The target was an HTH luxR-type domain-containing protein from Burkholderiaceae.

Target sequence: MHVGNSTGRHRPKALPSVHSPPAKASLSARELTIAQLVISGRSSKEIAKALAISPATVRKHRENIFRRVGVHSAVQLSVWWSQP

Starting nanobody, numbered sequentially along the chain: QVQLQESGGGTVQPGGSLKLSCSAAPETTITILVMGWFRQAPGQEREFVAGIYPDGIVTYYADSVKGRFTISRDNAMNAVYLQMNSVKAEDTAVYYCAASARPIKGWKPEDFDYWGQGTQVTVSS

A model of the two together, with the target as the first chain:
Amino acid sequence: MHVGNSTGRHRPKALPSVHSPPAKASLSARELTIAQLVISGRSSKEIAKALAISPATVRKHRENIFRRVGVHSAVQLSVWWSQP
Amino acid sequence: QVQLQESGGGTVQPGGSLKLSCSAAPETTITILVMGWFRQAPGQEREFVAGIYPDGIVTYYADSVKGRFTISRDNAMNAVYLQMNSVKAEDTAVYYCAASARPIKGWKPEDFDYWGQGTQVTVSS
């Protein structure tokens, strides 16, 4: 009973690609506008007026942008934007 | 780098209309955030005219042009336009297209990273 060899080949997994698309390029024009206004210190109410949508909708967009970018504050969003 | 090229300048009568266009090179990899128009008359500082955010909806205008000029953009073409209506002699200037890939704090020349060469607009009777 010496036939029990492993049939699975162990290949090193490829390293994660370091050439992920720039996160800014993945944001829509609406998201880029909201991101800019957030970074410049506009409140959700001010942004809502500028876009003619509700403040609740702006807050939802803001939450989604933060989640997609991986940040938790307007300051962090500003830092993220400054990167290449 | 982003290369901006203006067009549409020329001579126009007071009360007339003119449309300026500006486009970025098609091969730019830089995400442009805001675009705008500035102008400069001889012996004066470059001054803000109009600006537009990426969505094409949020716009800002200098008080001197509000109600007369309209800014618009076409993101597919990386282009920005300035429709100049009811022009006045004081609108005579070189008009510059400008763009920024970073958040701006105000609508000042130092907030913008990329500039066109300028196009002359002359309002004369």

None of these binders was made or assayed, and every structure and binding outcome is a computed prediction.

## Step 1: Y60F

If Y60F were made, binding would probably be about the same. In the binder's CDR2, Tyr60 had hydrogen-bonded to target Arg42, whereas phenylalanine, lacking the hydroxyl, only grazed it. That bond apparently contributed little, and the starting design remained the reference.

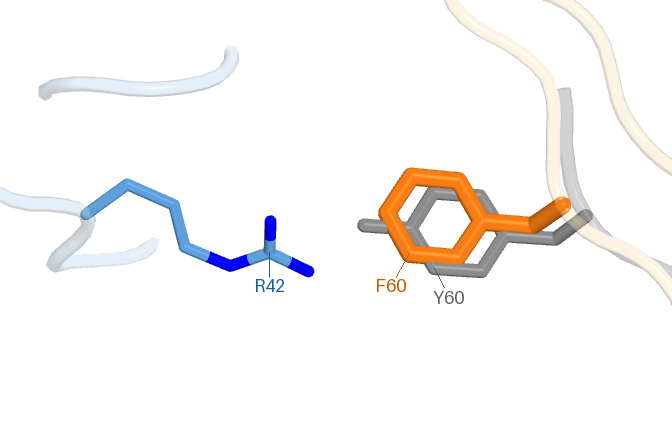
Y60F beside target Arg42, with the old side chain in gray, the new one in orange and target residues in blue. Each close-up shows one of several predicted models, with close polar atoms joined by dashes; the discussion ignores those that don't recur across predictions.

## Step 2: L33I, D55N

Incorporating L33I and D55N was predicted to reduce affinity. Binder Leu33 (CDR1) had packed against target Leu32 and Trp81, while Asp55 (CDR2) lay against target Thr33 and made a backbone hydrogen bond to it. The variant had no reliable pose, so altered branching and lost charge could not be told apart as causes. Neither substitution was kept.

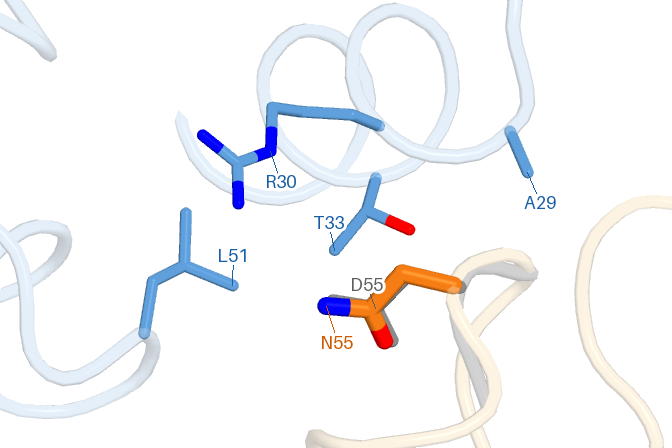
D55N with target Ala29, Arg30, Thr33 and Leu51.

## Step 3: D55Y

Under D55Y, modelled binding was worse, and no dependable pose emerged. A bulky, neutral ring may have fitted poorly where the small aspartate met target Thr33. Asp55 stayed.

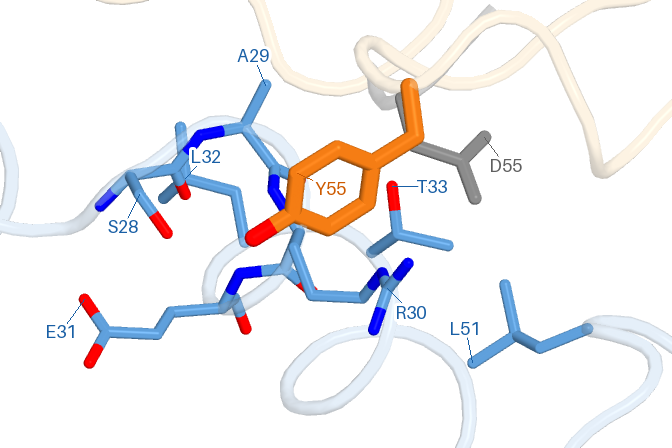
D55Y laid onto the earlier pose, near target Ala29, Arg30 and Thr33.

## Step 4: I32A

When it came to I32A, predicted binding got far better. Binder Ile32 (CDR1) had made no consistent contact, while alanine lightly touched target Leu32, Gln36 and Trp81. The pose shifted: binder Pro54 gained packing on target Gln36, Leu33 lost its packing on target Leu32 and Trp81, and Pro103 lost its packing on Trp81. Removing bulk plausibly let the nanobody settle more favorably. This variant became the reference.

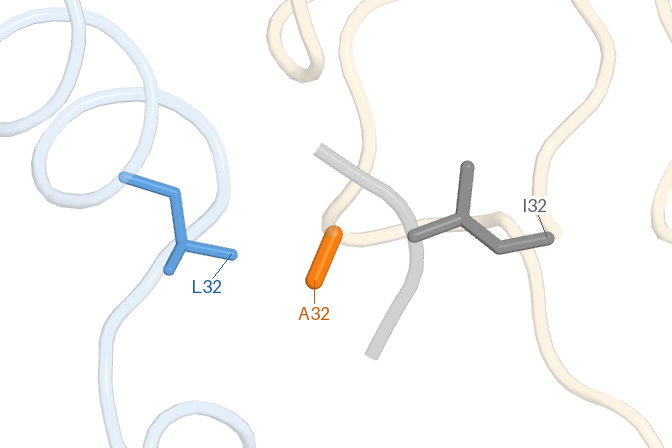
I32A beside target Leu32.

## Step 5: Y53F, D55F, A101V

The variant with Y53F, D55F and A101V had far lower predicted affinity than the reference and was discarded. In the reference, binder Tyr53 (CDR2) packed on target Thr33, Gln36 and Leu37, and Ala101 (CDR3) made a backbone hydrogen bond to target Trp81. Asp55 now also touched target Ala29 and formed a salt bridge with Arg30, which phenylalanine could not do. Without a trustworthy pose, the loss could not be assigned to any one substitution.

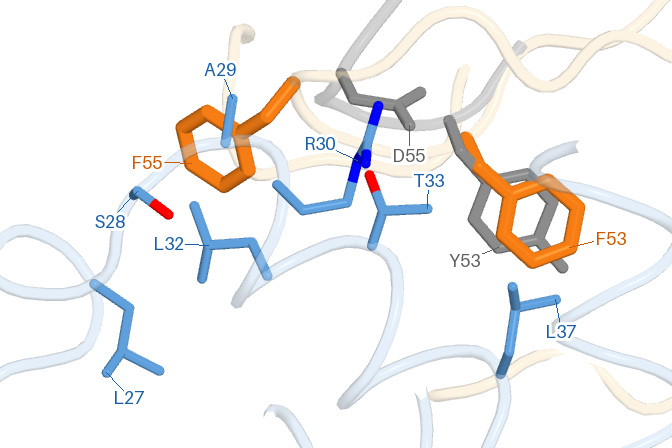
D55F and Y53F laid onto the earlier pose, near target Arg30, Thr33 and Leu37.

## Step 6: Y53R, D55R, I104F

The Y53R, D55R, I104F variant was dropped, as it was expected to bind far worse. No convincing pose was found. Arginines replaced the binder's packing ring at 53 and the acid facing target Arg30, possibly bringing repulsion. Phenylalanine also enlarged CDR3 residue 104, whose backbone had bonded to target Ser40. Any of these could have contributed.

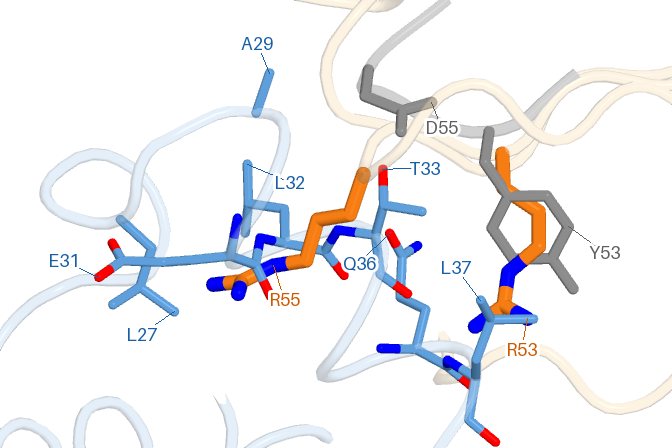
D55R and Y53R laid onto the earlier pose, near target Thr33, Gln36 and Leu37.

## Step 7: A32I, I57E

With A32I and I57E, binding would probably be badly compromised. Binder Ala32 lost its light contacts, and Glu57 (CDR2) found no steady partner where isoleucine had brushed target Arg30. The pose moved, bringing binder Thr31 onto target Lys24 and Leu33 onto target Leu32 and Gln36, while Pro54 left Gln36. This fitted a preference for a small residue at 32, although I57E may have shared the cost. The reference stood.

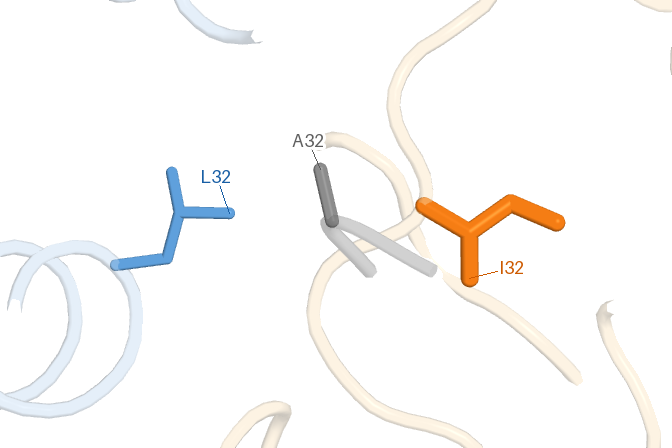
A32I beside target Leu32.

## Step 8: P54Q, D55Q

Incorporating P54Q and D55Q sharply reduced computed affinity. Binder Pro54 (CDR2) had packed on target Leu32, Thr33 and Gln36. Gln54 hydrogen-bonded to Thr33 and Gln36, and binder Ile57 and Arg102 gained contacts, but Gln55 lost the salt bridge to target Arg30. The new bonds perhaps could not repay the loss of that charge pair and of proline's rigidity. Both substitutions were set aside.

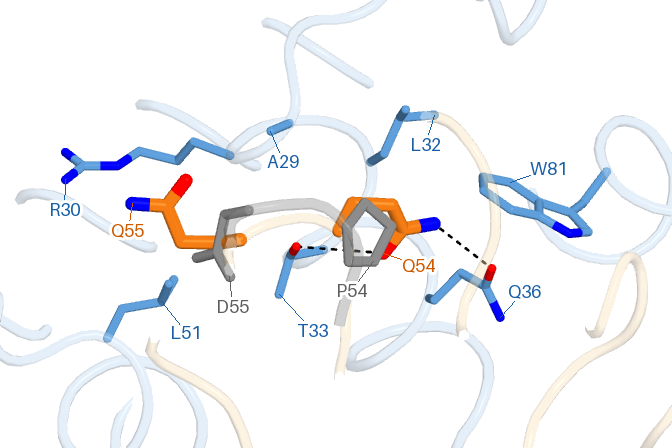
P54Q and D55Q with target Arg30, Leu32, Thr33 and Gln36.

## Step 9: P54F, A101I

Under P54F and A101I, predicted binding was far worse. Binder Phe54 kept proline's partners and also reached target Ala29 and Trp81, while Ile101 retained the backbone bond to Trp81. The pose shifted, and binder Ile57, Tyr60 and Pro103 gained contacts. These gains did not explain the decline, though the larger side chains may have strained the fit. The pair was not kept.

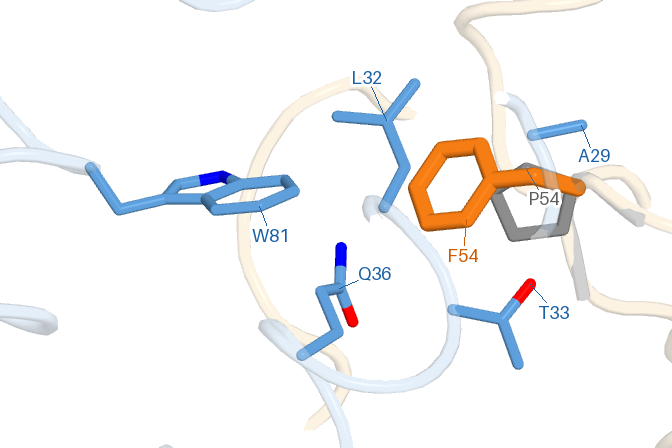
P54F among target Ala29, Leu32, Thr33, Gln36 and Trp81.

## Step 10: Y53S

As for Y53S, modelled binding got much worse, with no reliable pose. Serine was probably too small to cover target Thr33, Gln36 and Leu37 as the binder's ring had. Tyr53 was retained.

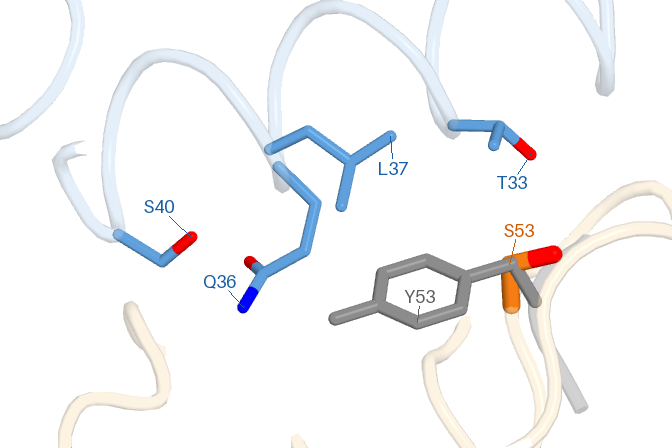
Y53S with target Thr33, Gln36, Leu37 and Ser40.

## Step 11: Y53H, D55N, I104V

For the variant with Y53H, D55N and I104V, expected affinity fell far below the reference. It put a smaller, more polar ring at binder position 53, removed the charge paired with target Arg30, and shortened the residue beside target Ser40. The pose was too uncertain to separate these effects, and none was carried forward.

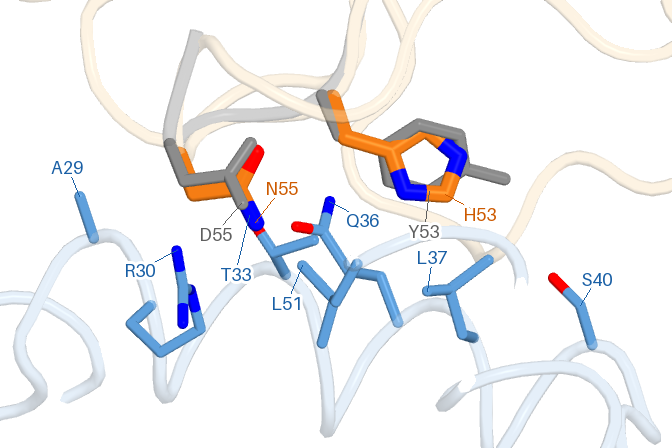
Y53H and D55N laid onto the earlier pose, near target Arg30, Thr33, Gln36 and Leu37.

## Step 12: Y53F, I57Q

The Y53F, I57Q variant brought no clear gain or loss in predicted binding. Binder Phe53 packed on target Thr33, Gln36 and Leu37 as tyrosine had, suggesting that the ring mattered more than its hydroxyl. Gln57 gave up a faint touch on target Arg30, while binder Arg102 gained a backbone bond to target Gln36 and Pro54 lost its packing there. The reference was unchanged.

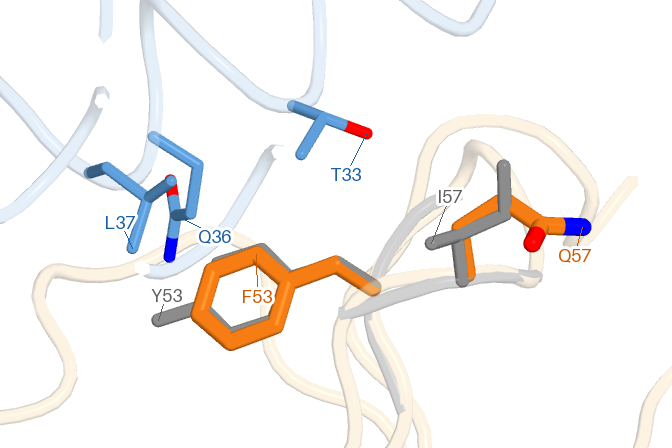
Y53F and I57Q, with the old binder laid onto the new pose, and target Thr33, Gln36 and Leu37.

## Step 13: L33I, Y53F

If L33I and Y53F were made, binding would probably be far weaker. Binder Phe53 again kept the ring's packing, while Ile33 lost leucine's slight contact with target Gln36. Since Y53F had been tolerated in step 12, L33I was the likelier cause. So small a contact change explained little, but isoleucine's branching near the backbone may have disturbed CDR1. The variant was rejected.

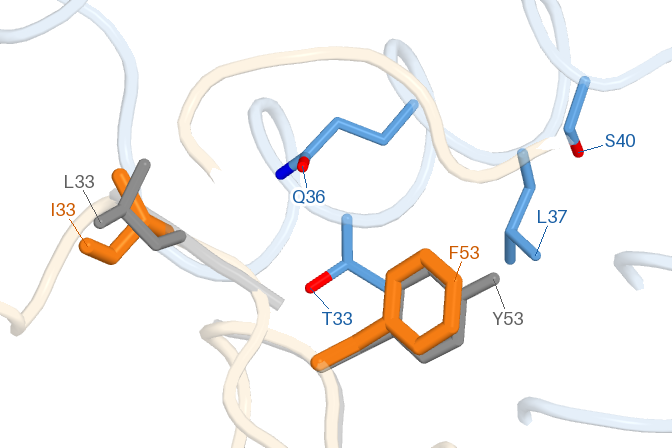
Y53F and L33I, with target Thr33, Gln36, Leu37 and Ser40.

## Step 14: Y53P

Incorporating Y53P was predicted to cut affinity severely, and left no credible pose. Proline removed the aromatic surface that had covered target Thr33, Gln36 and Leu37, and may also have distorted CDR2. The binder kept Tyr53.

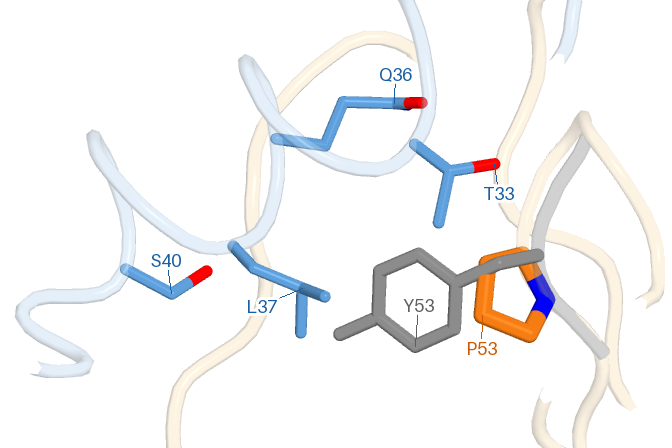
Y53P laid onto the earlier pose, near target Thr33, Gln36, Leu37 and Ser40.

## Step 15: A101G, I104A

Under A101G and I104A, computed binding was better. Binder Gly101 preserved the backbone bond to target Trp81, while Ala104 exchanged the bond to target Ser40 for glancing contact with Ser40 and Arg42. Binder Tyr53 and Tyr60 gained hydrogen bonds to Arg42, and Pro103 gained packing on target Gln36 as Pro54 lost it. A slimmer CDR3 may have allowed a closer fit, though neither substitution was tried alone. Both entered the reference.

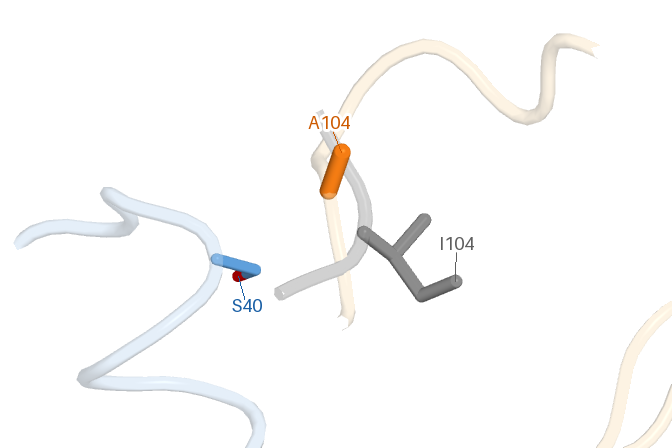
I104A beside target Ser40, with the old binder laid onto the new pose.

## Step 16: T28S, V34I, K108R

When it came to T28S, V34I and K108R, predicted binding improved. Binder residue 34 (CDR1) packed on target Gln36 both before and after, whereas residues 28 (CDR1) and 108 (CDR3) had no steady contact in either form. Binder Pro54 regained Gln36, and Pro103 added packing on target Ser40. The longer isoleucine might have filled the space better, but its effect was not isolated. All three were carried forward.

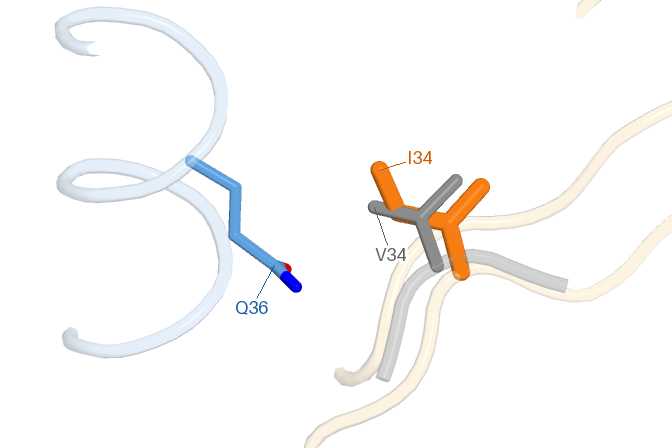
V34I against target Gln36.

## Step 17: P103E

The P103E variant had far lower modelled affinity than the reference and no dependable pose. Binder Pro103 (CDR3) had nestled against target Gln36, Ile39, Ser40 and Trp81. A flexible, charged glutamate probably suited this partly hydrophobic patch poorly, and proline was retained.

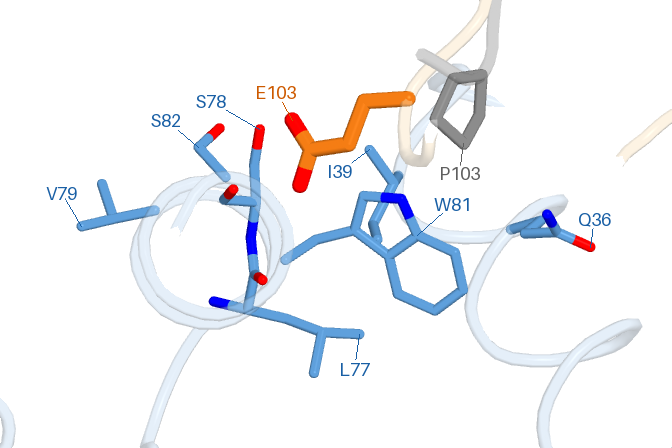
P103E laid onto the earlier pose, near target Gln36, Ile39 and Trp81.

## What the predictions favored

The best design came from step 16. It carried T28S, I32A, V34I, A101G, I104A and K108R, and was predicted to bind far better than the starting nanobody.

Final sequence: QVQLQESGGGTVQPGGSLKLSCSAAPESTITALIMGWFRQAPGQEREFVAGIYPDGIVTYYADSVKGRFTISRDNAMNAVYLQMNSVKAEDTAVYYCAASGRPAKGWRPEDFDYWGQGTQVTVSS

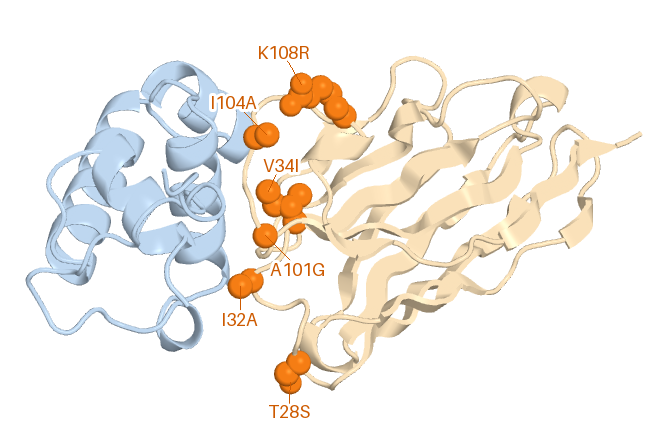
The final complex, with the target in pale blue, the binder in pale orange and side chains that differ from the start as orange spheres.

The predictions favored close packing along the target helix that bears Leu32, Thr33, Gln36 and Leu37. In CDR2, this meant an aromatic ring at 53, proline at 54, aspartate at 55 facing target Arg30, and Val58 against target Thr33, Ala50 and Leu51. In CDR1, it meant a small residue at 32, the clearest single gain, with Ile34 against target Gln36. In CDR3, the favored arrangement had Pro103 against target Ile39 and Trp81, flanked by small residues at 101 and 104. Binder Lys105, never varied, formed a salt bridge with target Glu46.

The hydroxyls of binder Tyr53 and Tyr60 seemed dispensable when tried, although both residues bonded to target Arg42 in the final model. The predictions disfavored bulk at 32, serine or proline at 53, and glutamate at 103. Every variant that replaced Asp55, Pro54 or Leu33, or enlarged residue 101, also fared worse, though most carried other substitutions too. Extra contacts alone did not ensure better predicted binding.